# Shaping a nanobody against a bacterial GIY-YIG domain protein

The target, a bacterial GIY-YIG domain-containing protein: MGTRQYWTYILVSGSGNAMYIGVTNDLERRIWEHRNGQGSEFARKYRATRLVYAEEYDNPNDAIAREKQLKGWRRERKNELVRTINPEFRDLMPSE

The starting nanobody: EVQLVESGGGLVQAGGSLRLSCVASGIKGRTKNMAWYRQPPGNERDWVATILIRSIIYADSVKGRFTVSRDNAKNTLYLQMNSLEPEDTATYYCWDQRNAIWGQGTLVTVSS

Structure prediction before any mutation:
Amino acid sequence: MGTRQYWTYILVSGSGNAMYIGVTNDLERRIWEHRNGQGSEFARKYRATRLVYAEEYDNPNDAIAREKQLKGWRRERKNELVRTINPEFRDLMPSE
Amino acid sequence: EVQLVESGGGLVQAGGSLRLSCVASGIKGRTKNMAWYRQPPGNERDWVATILIRSIIYADSVKGRFTVSRDNAKNTLYLQMNSLEPEDTATYYCWDQRNAIWGQGTLVTVSS
């Protein structure tokens, strides 16, 4: 039995003004859901569908704790975190 | 103990090529999310490329010239650098997101 994967991830809108933070055990499916209007009300309303950051965890409690932590940060702090792996805020899961 | 060790740096003429390696040791399983950075002499560390999830993304200054790849059996991340320019002179570092660690760096010098 392999290690389960959980993700804490960050989406932004096309302009980058709206930012959504979430947790999932299936990142590809969750991003597809967001892009097809089946995500959160917030992400749908502001079209926050570009994946700009993700962190992988072995258990869900760590991912959930990270989500809570990130939601408490000022926007610039979250931007700095994204820049550690994705300074240009590019889509990490582009459509084919 | 988890460690990253870069190698493959050296002196090369402009237009030349080098392949850098970053070997991860002390890690059980595969490292998945990694990046290459570089620090030009007297300057801050600049992002070069990231491998994350299914994506490999590159800084515009290296796109088309540098290629990231990995060998999971060897726990090794590679940076193939082609068409090198003097502006590529820097100490190159790999970074592992899971363990939040840097390697020691490997120096690349590109002469004109």

The site spans the target's strand around Y53 to Y57, helix residues including L27, E28, T84 and I85, and the loop from N86 to M93. The binder starts out meeting it through all three CDRs and several framework residues. Numbering is sequential along each chain and follows no antibody scheme.

All structures and outcomes here come from computation, and no affinity has been measured. Each candidate is made from the parent, the best design up to that point, and compared with it.

## 1. Is predicted binding preserved in the L52→Y variant?

No, it's reduced. In the parent, L52 of CDR2 rests against the target's L92. With tyrosine, the complex cannot be modelled reliably, so its contacts are unknown. A rigid, polar-tipped ring may fit this hydrophobic spot poorly. The parent stays.

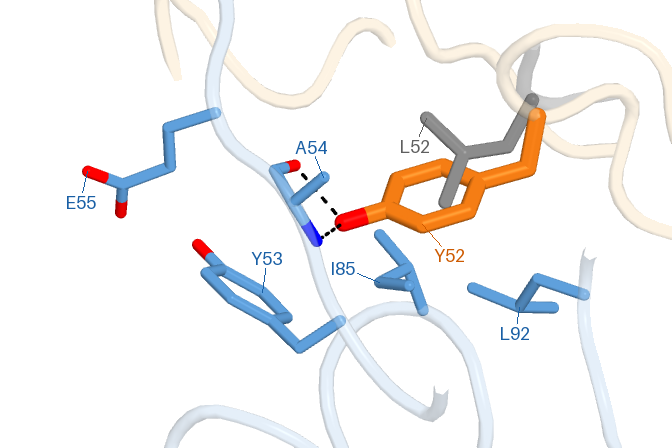
L52→Y near the target's Y53, I85 and L92, with the old side chain gray, the new one orange and target residues blue. In every panel, a dashed line is a polar contact in that particular model; the description keeps to bonds found in a majority of the models.

## 2. Does predicted binding get worse or better with Y58→D + R98→W?

Most likely neither. The binder's D58 keeps a backbone hydrogen bond to the target's R90 and adds a salt bridge to it. In CDR3, W98 gives up arginine's salt bridge with the target's D58 and leans on the target's Y57. The binder's W95 and Q97 also lose contacts. Gains and losses may cancel, and neither change is kept.

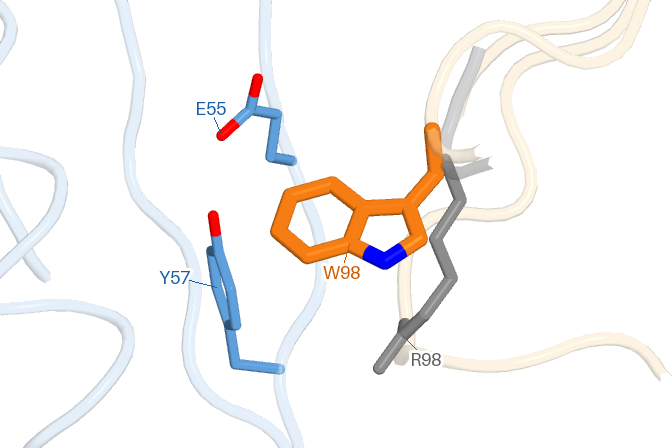
R98→W beside the target's E55 and Y57, with the old binder laid onto the new pose.

## 3. Weaker or stronger in the model: the binder with Q97→E?

Stronger. Q97 in CDR3 touches the target's E55 and hydrogen-bonds to the backbone of its A54. Glutamate instead forms a salt bridge with the target's R66, hydrogen-bonds to its Y53 and lies against Y53, E55 and I85. These gains apparently outweigh the like charge of E55 and the loss of the binder's R98 salt bridge. This candidate becomes the parent.

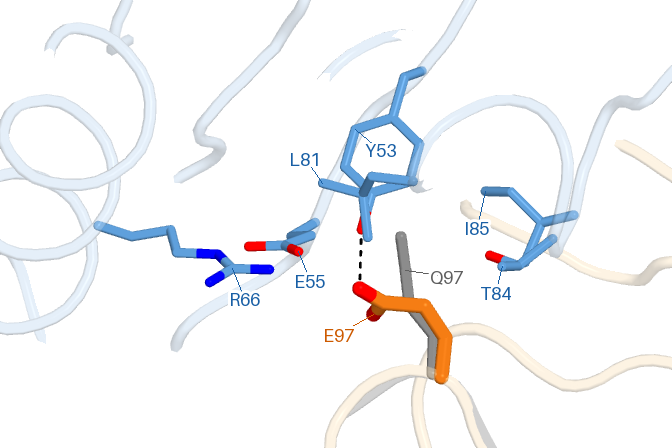
Q97→E among the target's Y53, E55, R66 and I85, with the old binder laid onto the new pose.

## 4. If K32→T + N33→Y + R54→K were the only differences from the parent, would predicted binding remain the same?

No, it would fall sharply. In the parent's CDR1, K32 forms a salt bridge with the target's D58, while N33 bonds to the target's A54 backbone and touches I85. The binder's R54 pairs with the target's E28. The candidate yields no trustworthy structure, and the blame cannot be assigned to one change. All are discarded.

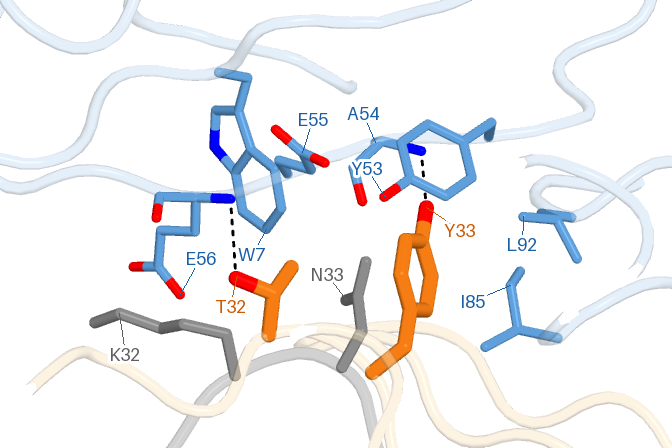
N33→Y and K32→T near the target's Y53, A54, E56 and I85.

## 5. Does Y58→E hurt predicted binding?

Yes, it hurts. The binder's residue 58 keeps its backbone hydrogen bond to the target's R90, but glutamate gains no salt bridge, unlike the earlier aspartate. The neighbouring I57 also loses contact with the target's L92. The added charge seems to bring nothing in return, and tyrosine stays.

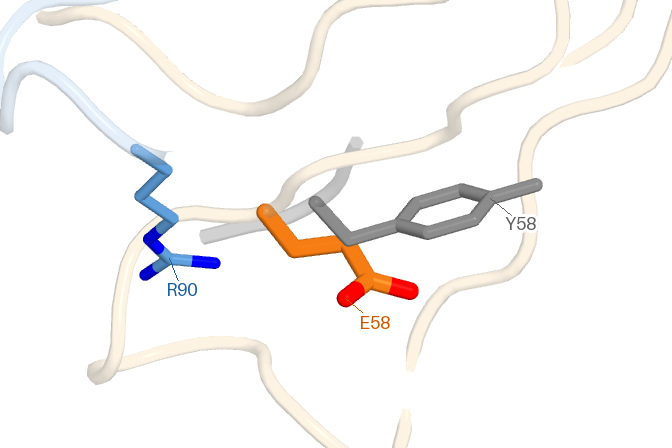
Y58→E beside the target's R90.

## 6. Is predicted binding preserved in the L52→I + S55→V variant?

Preserved and improved. The binder's I52 keeps leucine's contacts with the target's I85 and L92 and also reaches its Y53. V55 loses serine's hydrogen bond to the target's L92 backbone and only grazes that residue. A snugger fit for isoleucine is a plausible explanation, though neither change is tested alone. Both carry forward.

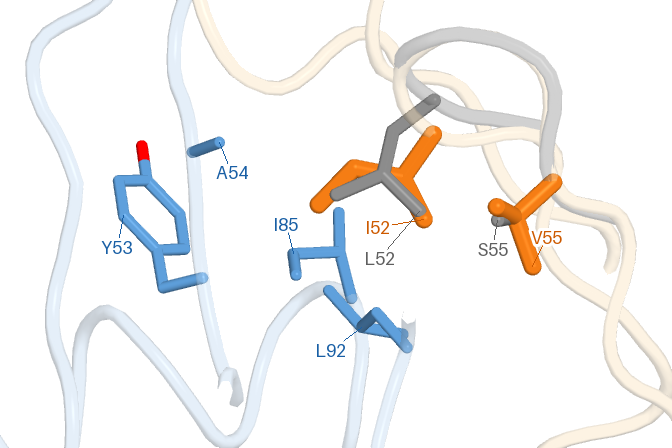
L52→I and S55→V near the target's Y53, I85 and L92.

## 7. Does predicted binding get worse or better with I57→W?

Much worse, most likely. The parent's I57, in CDR2, nestles against the target's N86 and L92. With tryptophan there, the model finds no dependable placement for the binder. The double ring is probably too bulky to lie along this target loop, and the change is dropped.

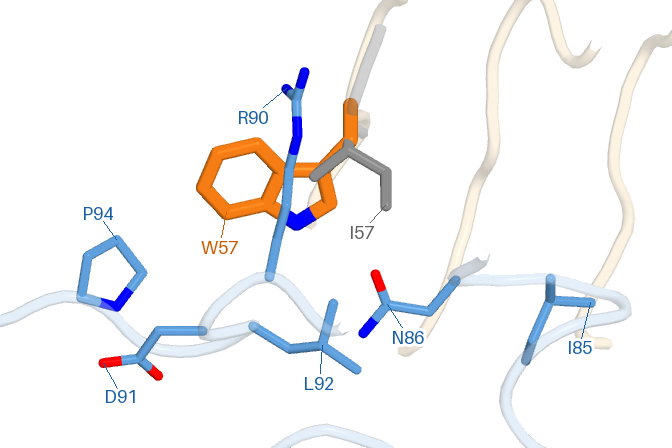
I57→W by the target's N86, R90 and L92.

## 8. Weaker or stronger in the model: the binder with I52→M + V55→H?

Far weaker. The binder's M52 meets the same target residues as isoleucine: Y53, I85 and L92. H55 even adds a hydrogen bond to the L92 backbone and contact with M93. Elsewhere, however, the binder's R54 loses its salt bridge with the target's E28, and E97 slips off I85. The new side chains may shift the binder unfavorably, though the contacts hardly explain so large a drop. The parent stands.

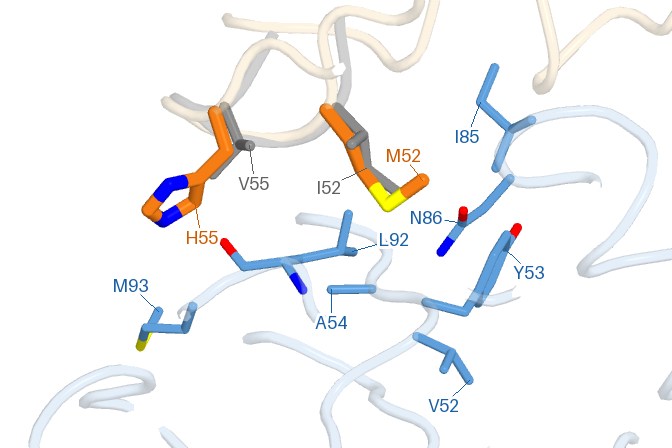
I52→M and V55→H near the target's Y53, I85, L92 and M93.

## 9. If I53→F + I56→E + I57→L were the only differences from the parent, would predicted binding remain the same?

No, it would increase. The binder's F53 keeps contact with the target's W7 and L27 and trades A54 for M93, a hydrophobic cluster that should suit a ring. L57 adds the target's R90 to N86 and L92. The binder's position 56 makes no lasting contact before or after, while its R98 gains a hydrogen bond to the target's Y57. The credit cannot be divided, and all three changes enter the parent.

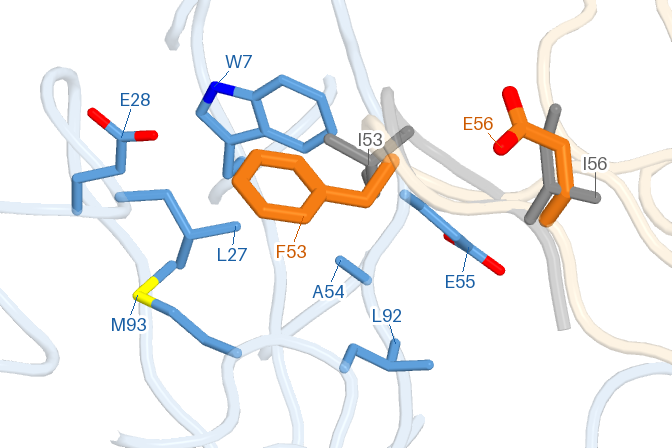
I53→F and I56→E, with the target's W7, L27 and M93.

## 10. Does N33→P hurt predicted binding?

No, it helps. The binder's N33 bonds to the target's A54 backbone and touches I85, whereas proline holds no consistent contact. The gains lie elsewhere: the binder's R30 forms a salt bridge with the target's D62, and I52 reaches A54. The binder's Y58 and D60 lose their bonds to the target's R90, and L57 leaves L92. Proline restricts the backbone and may hold CDR1 in a more useful shape. It is kept.

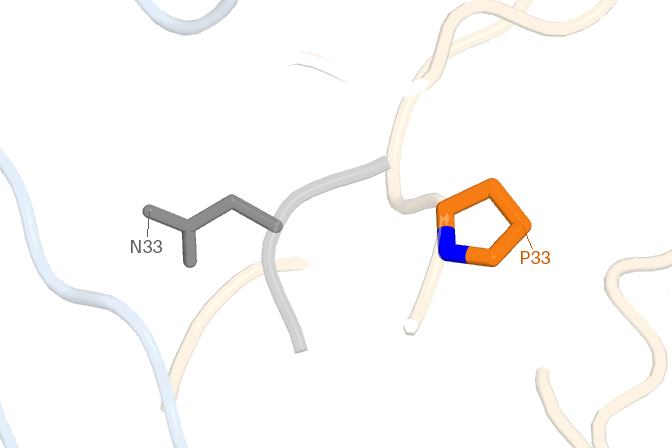
N33→P, with the old binder laid onto the new pose and no target residue close enough to draw.

## 11. Is predicted binding preserved in the G29→F + F53→L variant?

No, it's reduced. In CDR1, G29 just brushes the target's Y57 and D58, and phenylalanine finds no steady partner. The binder's F53 spans the target's W7, L27, E28, L51 and M93, while leucine reaches only L27 and A54. The binder's I52 loses contacts too. An underfilled hydrophobic cluster is a likely cause, but F29 may contribute. Neither change is retained.

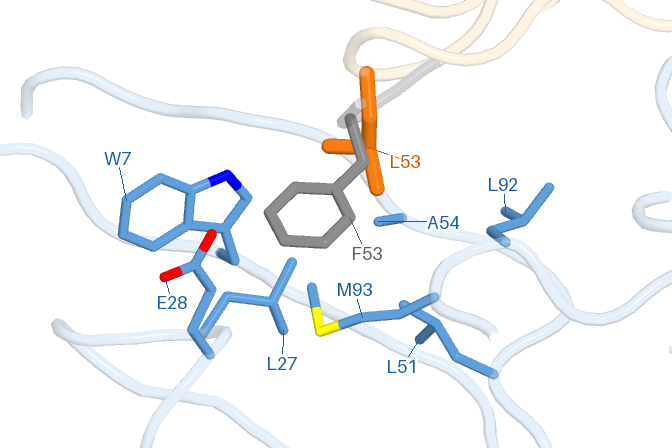
F53→L among the target's W7, L27, L51 and M93.

## 12. Does predicted binding get worse or better with R98→K?

Worse, most likely. The parent's R98 lies along the target's E55 and Y57 and hydrogen-bonds to the E56 backbone. Lysine keeps the charge but sustains none of these contacts, and the binder's R30 salt bridge and W95 hydrogen bond also go. Arginine's broad, flat end may matter more here than charge alone, which would fit tryptophan's earlier contact with Y57. Arginine stays.

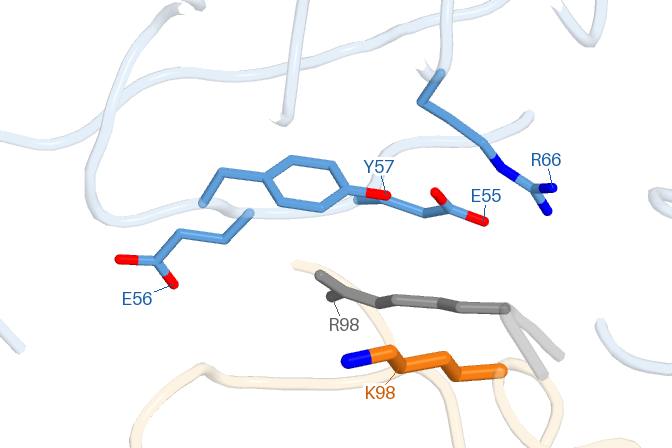
R98→K beside the target's E55, E56 and Y57.

## 13. Weaker or stronger in the model: the binder with A35→M?

Much weaker. The binder's A35 sits at the very edge of contact with the target's T84 and I85. Methionine does press against I85, but the binder's R30 parts from the target's D62, and I52 from its Y53. The longer side chain probably acts as a wedge where there is little room. The parent is unchanged.

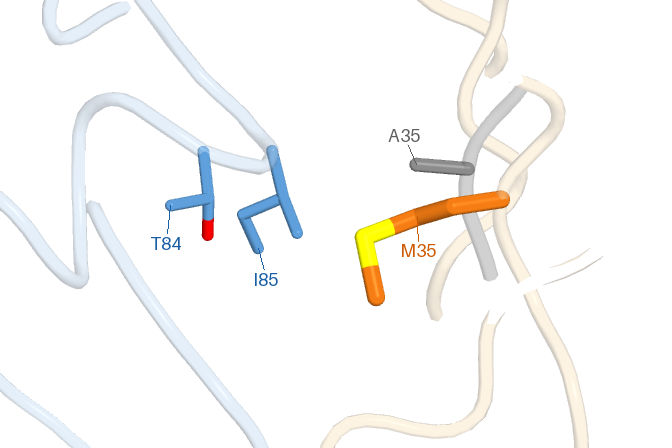
A35→M facing the target's T84 and I85.

## 14. If V55→T were the only difference from the parent, would predicted binding remain the same?

Yes, about the same. Threonine is close to valine in shape, keeps its contact with the target's L92 and adds a hydrogen bond to that residue's backbone. Meanwhile, the binder's F53 loses touch with the target's L51. The new bond may do little more than replace one with water. Valine remains.

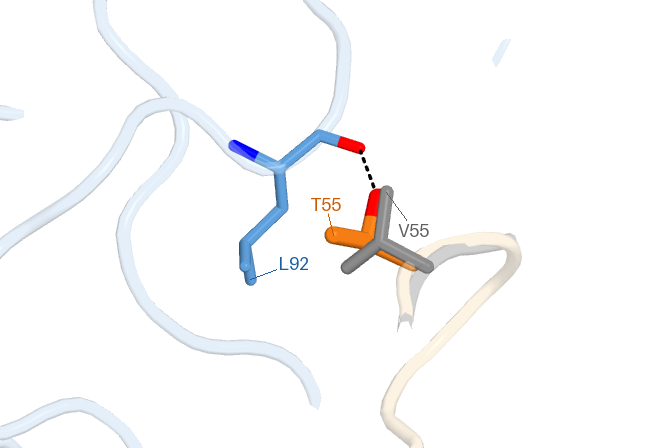
V55→T beside the target's L92.

## 15. Does F53→D + L57→F hurt predicted binding?

Yes, badly. Of the target residues that F53 covers, aspartate keeps only W7, and it brings a negative charge toward a hydrophobic cluster and the acidic E28. The binder's F57 keeps the target's R90 but trades N86 for L92. The aspartate looks the likelier culprit, although a ring at 57 also fared poorly as tryptophan. Both changes are rejected.

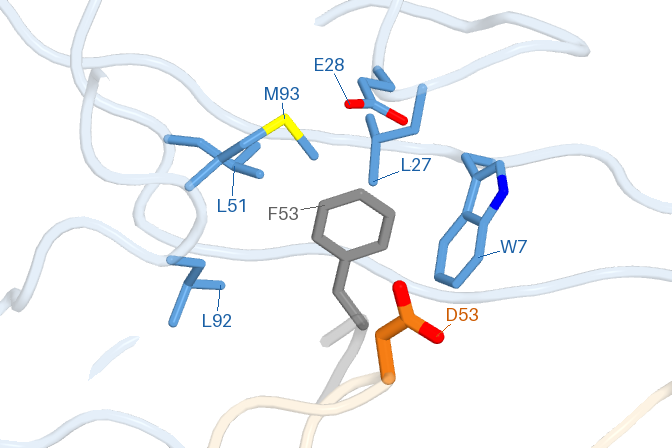
F53→D among the target's W7, L27, E28 and M93.

## 16. Is predicted binding preserved in the R54→A variant?

No, it's reduced. Alanine cannot make the salt bridge that R54 in CDR2 forms with the target's E28. Next door, the binder's F53 loses the target's E28, L51 and M93, though it and P33 pick up contacts along the target's strand. The salt bridge may therefore also help seat the ring. R54 stays.

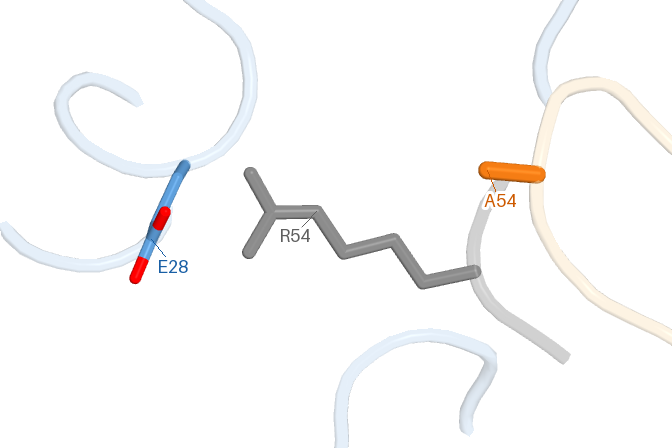
R54→A opposite the target's E28.

## 17. Does predicted binding get worse or better with T50→M?

Considerably worse, most likely. The binder's T50 both touches the target's I85 and hydrogen-bonds to its backbone. Methionine keeps the touch but has no hydroxyl for the bond. The binder's I52 also loses the target's Y53 and I85, and F53 loses L51, suggesting that the extra length displaces CDR2. Threonine is retained.

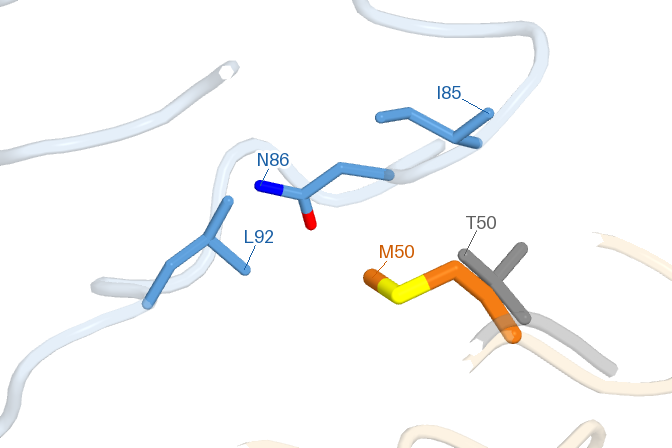
T50→M near the target's I85, N86 and L92.

## What does this target want from a binder?

The best design overall is candidate 10, carrying N33→P + L52→I + I53→F + S55→V + I56→E + I57→L + Q97→E. Its interface is modelled with confidence, and its predicted binding is far better than the starting nanobody's.

Its sequence: EVQLVESGGGLVQAGGSLRLSCVASGIKGRTKPMAWYRQPPGNERDWVATIIFRVELYADSVKGRFTVSRDNAKNTLYLQMNSLEPEDTATYYCWDERNAIWGQGTLVTVSS

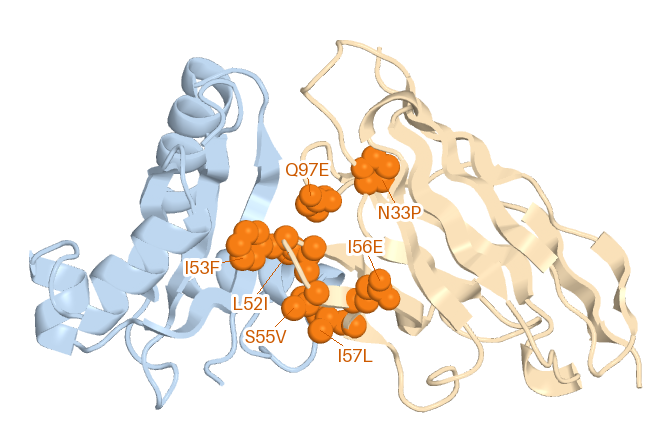
The whole final complex, with the target pale blue, the binder pale orange and the side chains that differ from the start as orange spheres.

The predictions favor a closely fitted hydrophobic CDR2. That means isoleucine at binder position 52 against the target's Y53, I85 and L92, phenylalanine at 53 in the cluster of W7, L27, L51 and M93, and a moderately sized aliphatic residue at 57. Valine and threonine serve about equally at 55. Near the target's T84 and I85, they favor a small A35 and the hydroxyl of T50, with the binder's Y37 and W95 also hydrogen-bonding to T84.

Around this core, the predictions favor arginine at binder position 54 for the target's E28, glutamate at 97 near its Y53 and R66, and arginine at 98 along its strand. Proline at 33 comes with a salt bridge from the binder's R30 to the target's D62.

They disfavor extra bulk at binder positions 35, 50, 52 and 57, glutamate at 58, alanine at 54, lysine at 98 and, judging from combined changes only, a smaller or acidic residue at 53.